Minibinder design against acyl-CoA thioesterase

The target is acyl-CoA thioesterase: MKELSVYPIVHEQTVAWGDMDAFGHVNNVQYYRYIESARIAYLMALNIFDQDILTVVASSQCKYLSPVFYPDVLHIGARIEELRNSAFRMHYVLWSKAQNQVVATGEAVLVCVTKHDSKKVNIPDSIRNKIIQLESNAGHNLVSH

The starting minibinder is: SLRLEKKEVGDYKYFAELKKDKDGNLVLYYYYYPKDEPGDPDDDVSYENYLPGISEDDPDLEKIMEKQLNYFIDYMEDVHNN

A model of the two together, with the target as the first chain:
């Protein structure tokens, strides 16, 4: 899938029967849960959870291109599009194995906060550098603010 | 609309409105406009956040909405100033 080649993290997500609603396709909110799994895979690669930091979702969007049905496996690319002092914006591509095509795209804004009092905190330099390197390894040159 | 939270920061007024989508999921819609320009909540909903696992009867719902709106504002204020 060449659409995923510029995404440093690709998460594989099995669609469960229970992910579908009464209308016979995956519920819209479930796409955000799938995207969350891909985001966690990205964040785990950074070891960000070893810091005194959490990320919170300040905004998220999903563009639904084709309905998803059980059975299926989604390949979900995750990358950072924009890196700011305390926040970053991620983009996601959801590729359906069953349909052999992109079925959705997503975007999320994440804000770094301290674990103990949820105050906004700058992205640590070590984590910022890991992001830049991880994106560069996938052929994506990220400009930091 | 179930609930509305609003805040003025910098040159903008910010709003978060809690609605249900057509499947009954709680969705927090964000919108904003310049202080000098009246906004219509129905005009430019361009940002959203799903609240899975939160019920409309959650006793902390208003605190959750305010916290989420503050995170959105923090991001948007950085965008507006850069």
């Amino acid at each position: 899938m060449k659409e995923l080649s510029v995404y440093p993290i690709v998460h594989e997500q099995t669609v469960a029967w229970g992910d579908m609603d009464a209308f016979g396709h995956v519920n819209n909110v479930q796409y955000y849960r799938y995207i969350e799994s891909a985001r966690i895979a990205y964040l785990m690669a950074l070891n960000i959870f070893d810091q005194d930091i959490l990320t919170v979702v300040a905004s998220s969007q999903c563009k639904y291109l084709s309905p998803v049905f059980y059975p299926d496996v989604l390949h979900i690319g995750a990358r950072i599009e924009e890196l700011r002092n305390s926040a970053f914006r991620m983009h996601y591509v959801l590729w359906s194995k069953a349909q052999n095509q992109v079925v959705a795209t997503g975007e999320a804004v994440l804000v770094c906060v301290t674990k103990h009092d949820s105050k906004k905190v700058n992205i640590p330099d070590s984590i910022r550098n890991k992001i830049i390197q991880l994106e560069s390894n996938a052929g994506h040159n990220l400009v930091s603010h | 609309s179930l609930r509305l939270e609003k805040k003025e920061v910098g040159d903008y007024k910010y709003f978060a409105e809690l609605k249900k989508d057509k499947d009954g999921n709680l969705v927090l819609y964000y919108y904003y406009y310049p202080k000098d320009e009246p906004g219509d909540p129905d005009d430019d909903v361009s940002y959203e956040n799903y609240l899975p696992g939160i019920s409309e009867d959650d006793p902390d719902l208003e605190k959750i909405m305010e916290k989420q709106l503050n995170y959105f504002i923090d991001y948007m204020e950085d965008v507006h100033n850069n």

All structures and binding outcomes here are computed rather than measured.

The first step makes two changes to the binder, Y47Q and Y75F. Given these, the variant is expected to fall short of the template, the best design so far, in binding the target. In the template, loop residue Y47 rests on target S59, and Y75 on the helix lies against target V109. The variant cannot be placed reliably, and neither the lost ring at 47 nor the lost hydroxyl at 75 can be singled out. Both changes are dropped.

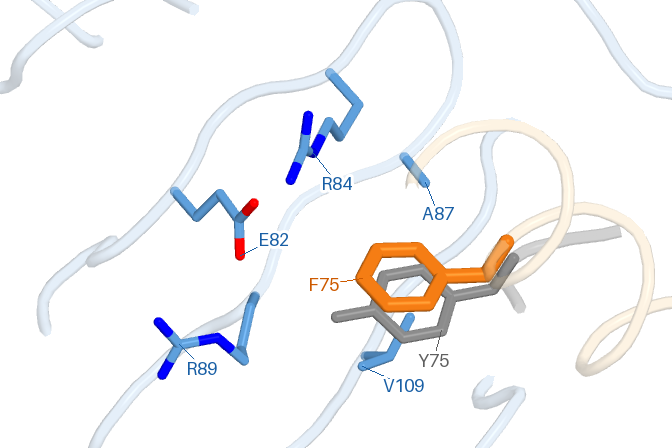
Y75F near target E82, R84, A87 and V109, with the old side chain gray, the new one orange and target residues blue. These views use one predicted model apiece and draw its polar contacts as dashes; the description keeps to bonds found in a majority of the models.

With V45G, the binder is expected to bind about as tightly. Neither valine nor glycine keeps a contact with the target from this loop position, which probably explains the tolerance. The template stays.

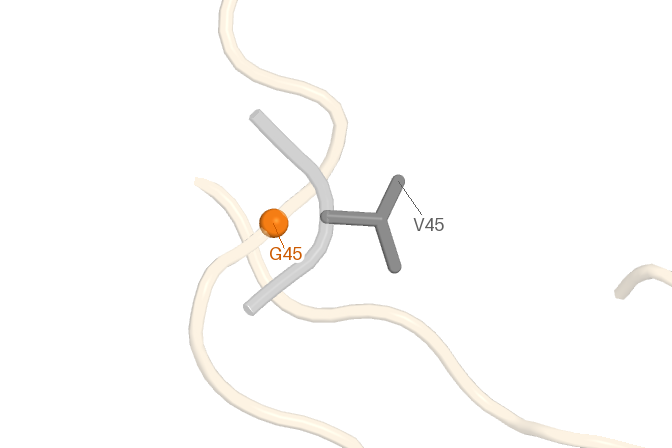
V45G, with no target residue near enough to draw.

Assessed for binding, the E48S variant is predicted to hold about as strongly as the template. This strand residue pairs its backbone with that of target S60, a hydrogen bond that does not need glutamate. Serine keeps it and adds hydrogen bonds to target S59 and S60, without evident benefit. E48 remains.

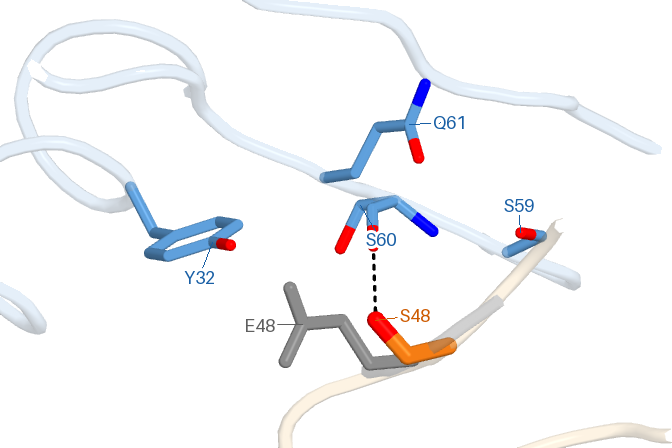
E48S beside target Y32, S59, S60 and Q61.

Given N49Q, the variant is expected to roughly equal the template in binding. On the same strand, N49 hydrogen-bonds to the backbone of target V57. The longer glutamine leans on V57 instead, and binder Y30 loses its hydrogen bond to the backbone of target A58. The new packing may offset these losses. The change is not kept.

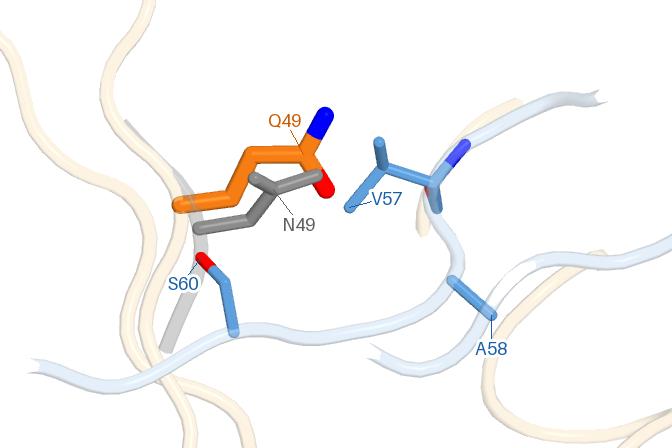
N49Q beside target V57, A58 and S60.

With D23A, predicted binding is about as tight as before. Loop residue D23 hydrogen-bonds to target N27 but sits near the like charge of target D21. Alanine removes both the bond and the repulsion, which may cancel out. The template keeps D23.

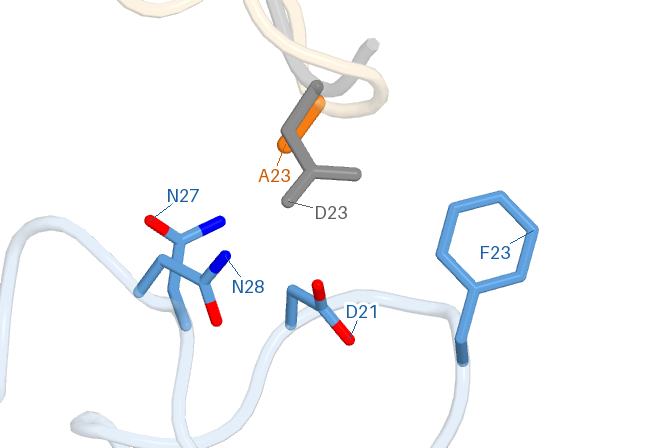
D23A near target D21, F23, N27 and N28.

The next step assesses P52Y with Q68V, and this variant is predicted to bind less strongly than the template. Loop residue P52 only brushes target R33, while Q68 on the helix hydrogen-bonds to the backbone of target V57. Valine cannot make that bond, and tyrosine may be too bulky for the loop, but the variant's position on the target is too uncertain to tell. Neither change is kept.

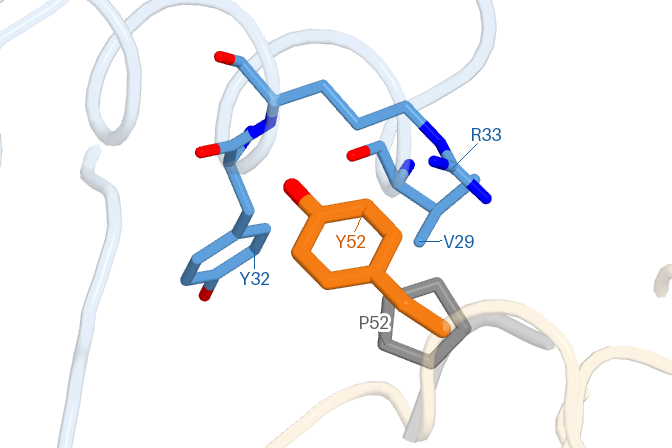
P52Y, laid onto the template's pose, near target V29, Y32 and R33.

Given D74F, the variant is expected to far surpass the template in binding. The aspartate on the helix only grazes target K120, whereas phenylalanine settles against target V111, V113, K119 and K120. Two valines and the hydrocarbon stems of two lysines offer a nonpolar surface, and covering it with a ring is the likely source of the gain.

Nearby, binder E77 gains a salt bridge with target K120, and binder D78 a hydrogen bond to the backbone of target N85. Binder Y30 loses its hold on target A58 and S59, and binder D23 no longer sits close to target D21. The D74F variant becomes the template.

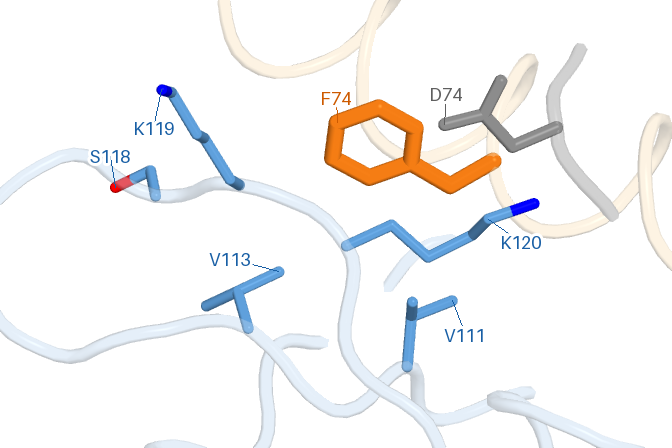
D74F beside target V111, V113, K119 and K120.

With Y30L and Y75F, the binder is expected to bind far less tightly. Strand residue Y30 now only skims target A58, Y75 lies against target V109, and the variant has no dependable placement. Both variants carrying Y75F have lost ground, which suggests that the hydroxyl matters, though each carries a second change. Y30 might also support the binder's own fold. The template stays.

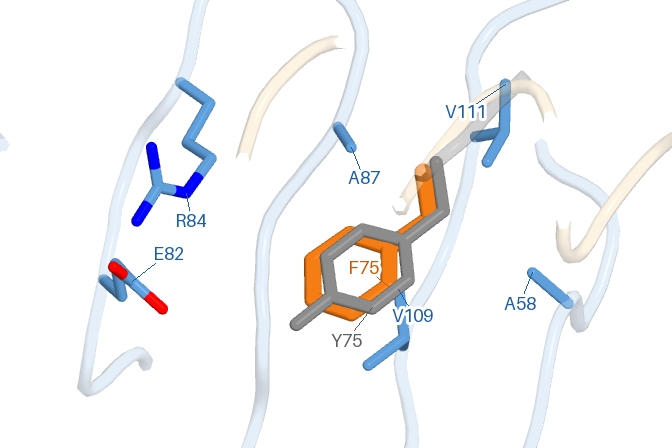
Y75F near target E82, R84, A87, V109 and V111.

Assessed for binding, the variant with E48Q and P52I is predicted to hold more strongly than the template. Glutamine keeps the backbone hydrogen bonds to target S59 and S60 and the contact with target Q61, and isoleucine rests on target V29, as proline does in the template. Elsewhere, binder Y75 gains contact with target A87, and binder N49 loses a hydrogen bond to target S60. Isoleucine may suit the nonpolar V29 better, but the contacts do not clearly explain the gain, and neither change is isolated. Both enter the template.

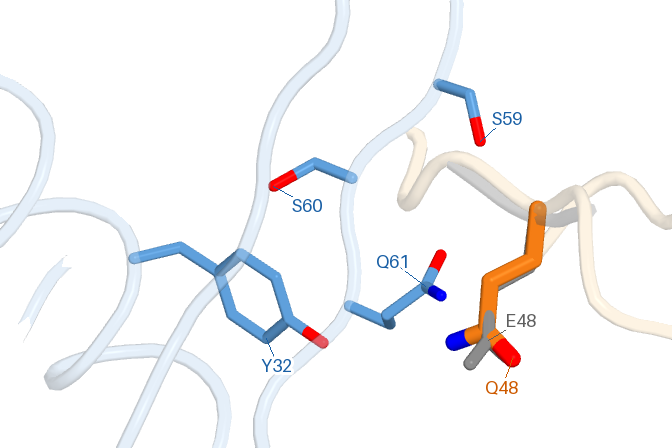
E48Q beside target Y32, S59, S60 and Q61.

Given I52K and F72K, the variant is expected to fall far short of the template in binding. I52 lies against target V29, while F72 on the helix makes only slight contact with target A58. The variant finds no reliable position. A charge beside V29 is probably unfavorable, and losing the ring at 72 could disturb the binder's own packing. Both changes are dropped.

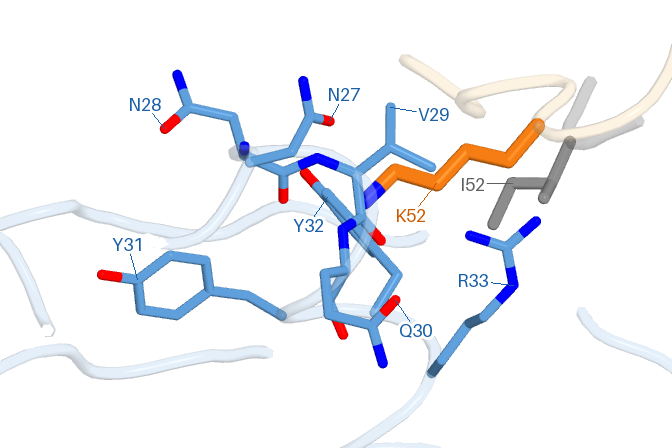
I52K, laid onto the template's pose, near target N28, V29, Y32 and R33.

With K67L and D78Q, both on the helix, predicted binding is far weaker. K67 hardly reaches target S118, but D78 nestles against target R84, N85 and S86, hydrogen-bonds to the backbone of target N85, S86 and A87, and forms a salt bridge with target K120. The longer, neutral glutamine probably cannot reproduce this network, although the variant's contacts are uncertain and K67L may contribute. The template is unchanged.

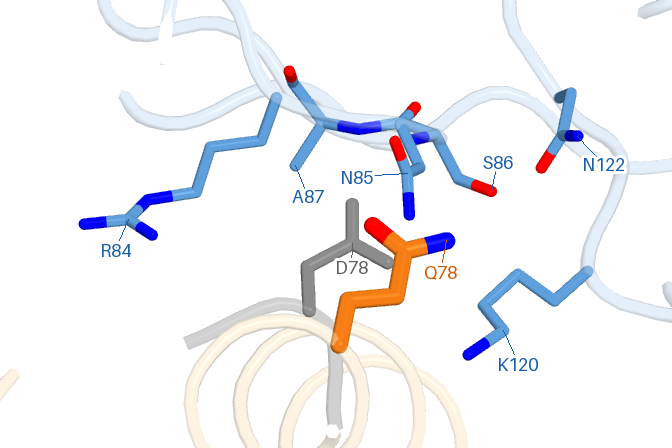
D78Q, laid onto the template's pose, near target R84, N85, S86, A87 and K120.

The variant with Q48T and N49L is assessed next and is predicted to bind about as strongly as the template. Threonine preserves the backbone pairing with target S60 and adds hydrogen bonds to target S60 and Q61. Leucine trades the hydrogen bond to target V57 for packing against target V57 and S59. Contacts appear elsewhere too, including a hydrogen bond from binder Y75 to target E82, yet they bring no clear gain. Neither change is carried forward.

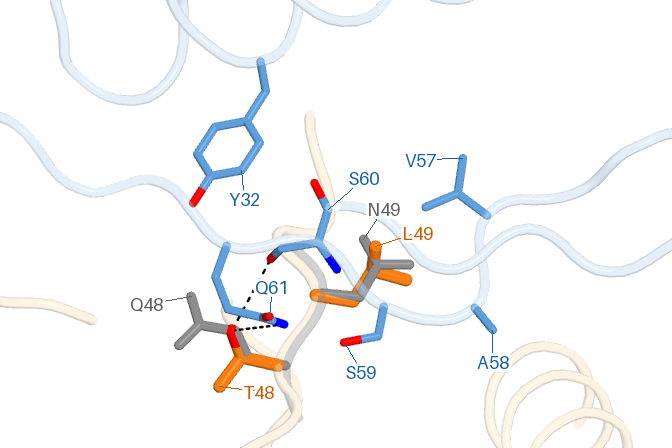
Q48T and N49L beside target V57, S59, S60 and Q61.

Given Y75N and E77D, the variant is expected to fall far below the template in binding. On the helix, Y75 covers target A87 and V109, and E77 pairs with target K120. Asparagine is probably too small and polar for that patch, and the shorter aspartate may not reach the lysine. The variant cannot be positioned with confidence, and either change could be responsible. Both are discarded.

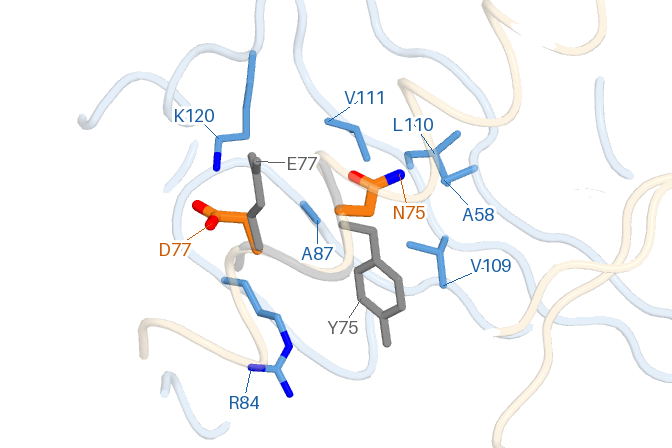
Y75N and E77D, laid onto the template's pose, near target A87, V109, V111 and K120.

With Q68R and F74D, the binder is expected to bind far less tightly. Arginine gives up the faint contact of Q68 with target V57. Aspartate at 74 still meets target K120 but leaves target V111, V113 and K119. The salt bridge of binder E77 also goes, as do the contacts of binder D78 with target R84 and the N85 backbone. This undoes much of what D74F brought, making the lost ring the likely cause. The template stays.

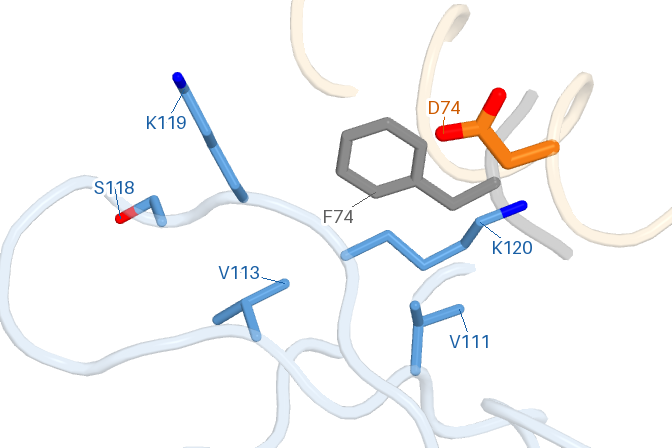
F74D beside target V111, V113, K119 and K120.

Assessed alone, Q68R gives a variant predicted to bind about as strongly as the template. Glutamine only grazes target V57 and arginine makes no lasting contact, so little seems at stake here. This points to F74D as the source of the previous loss. Q68 remains.

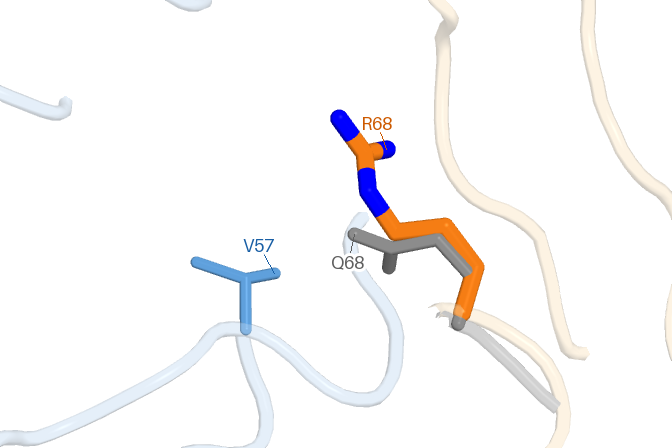
Q68R near target V57.

Given Q48E and N49K, the variant is expected to roughly match the template in binding. Glutamate keeps the pairing with target S60 and the contact with target Q61, though the bond to target S59 goes. Lysine lies along target V57 instead of bonding to its backbone. The tolerated return of glutamate hints that P52I drove the earlier joint gain, but N49K clouds the comparison. Neither change is kept.

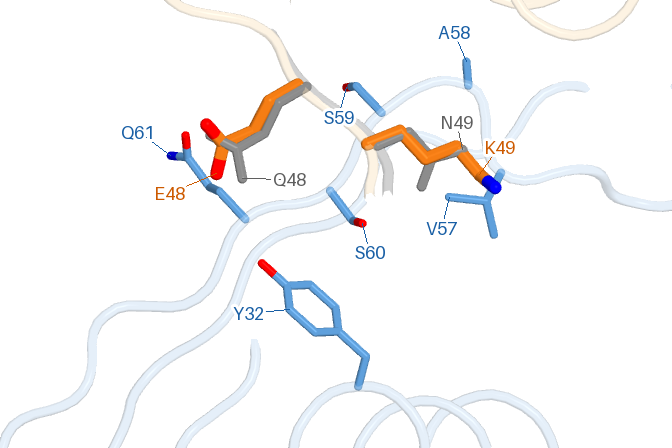
Q48E and N49K beside target V57, S59, S60 and Q61.

The best design carries D74F, E48Q and P52I. It is predicted to bind far more strongly than the start, with a confidently modelled interface.

Its sequence is: SLRLEKKEVGDYKYFAELKKDKDGNLVLYYYYYPKDEPGDPDDDVSYQNYLIGISEDDPDLEKIMEKQLNYFIFYMEDVHNN

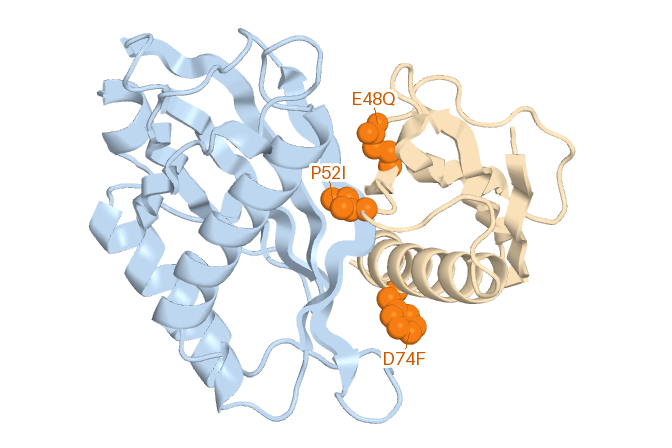
The final complex, with the target pale blue, the binder pale orange and the side chains changed from the start as orange spheres.

The predictions favor a binder whose helix lays aromatic rings on the target's nonpolar strand surface. The clearest case is binder F74, against target V111, V113, K119 and K120. Binder Y75 covers target A87 and V109, and binder Y71, which was not varied, covers target V56 and A58. Acidic side chains appear to suit the neighboring positions, with binder E77 pairing with target K120 and binder D78 gripping the target loop from R84 to S86.

The predictions also favor a strand that pairs with target S60 through the backbone of binder position 48. Side chains matter less here: glutamate, glutamine, serine and threonine are tolerated at 48, and asparagine, glutamine, leucine and lysine at 49. Further along, the unvaried binder Y50 meets target V29 and Y32, and an aliphatic residue such as isoleucine at binder position 52 seems to suit V29.

The main thing to avoid is aspartate at binder position 74. Replacing binder Y75 or D78, or putting lysine or tyrosine at 52, also looks unfavorable, though that evidence comes only from paired changes. Extra hydrogen bonds along the strand bring no predicted gain, whereas covering the patch at target V111 and V113 brings the largest.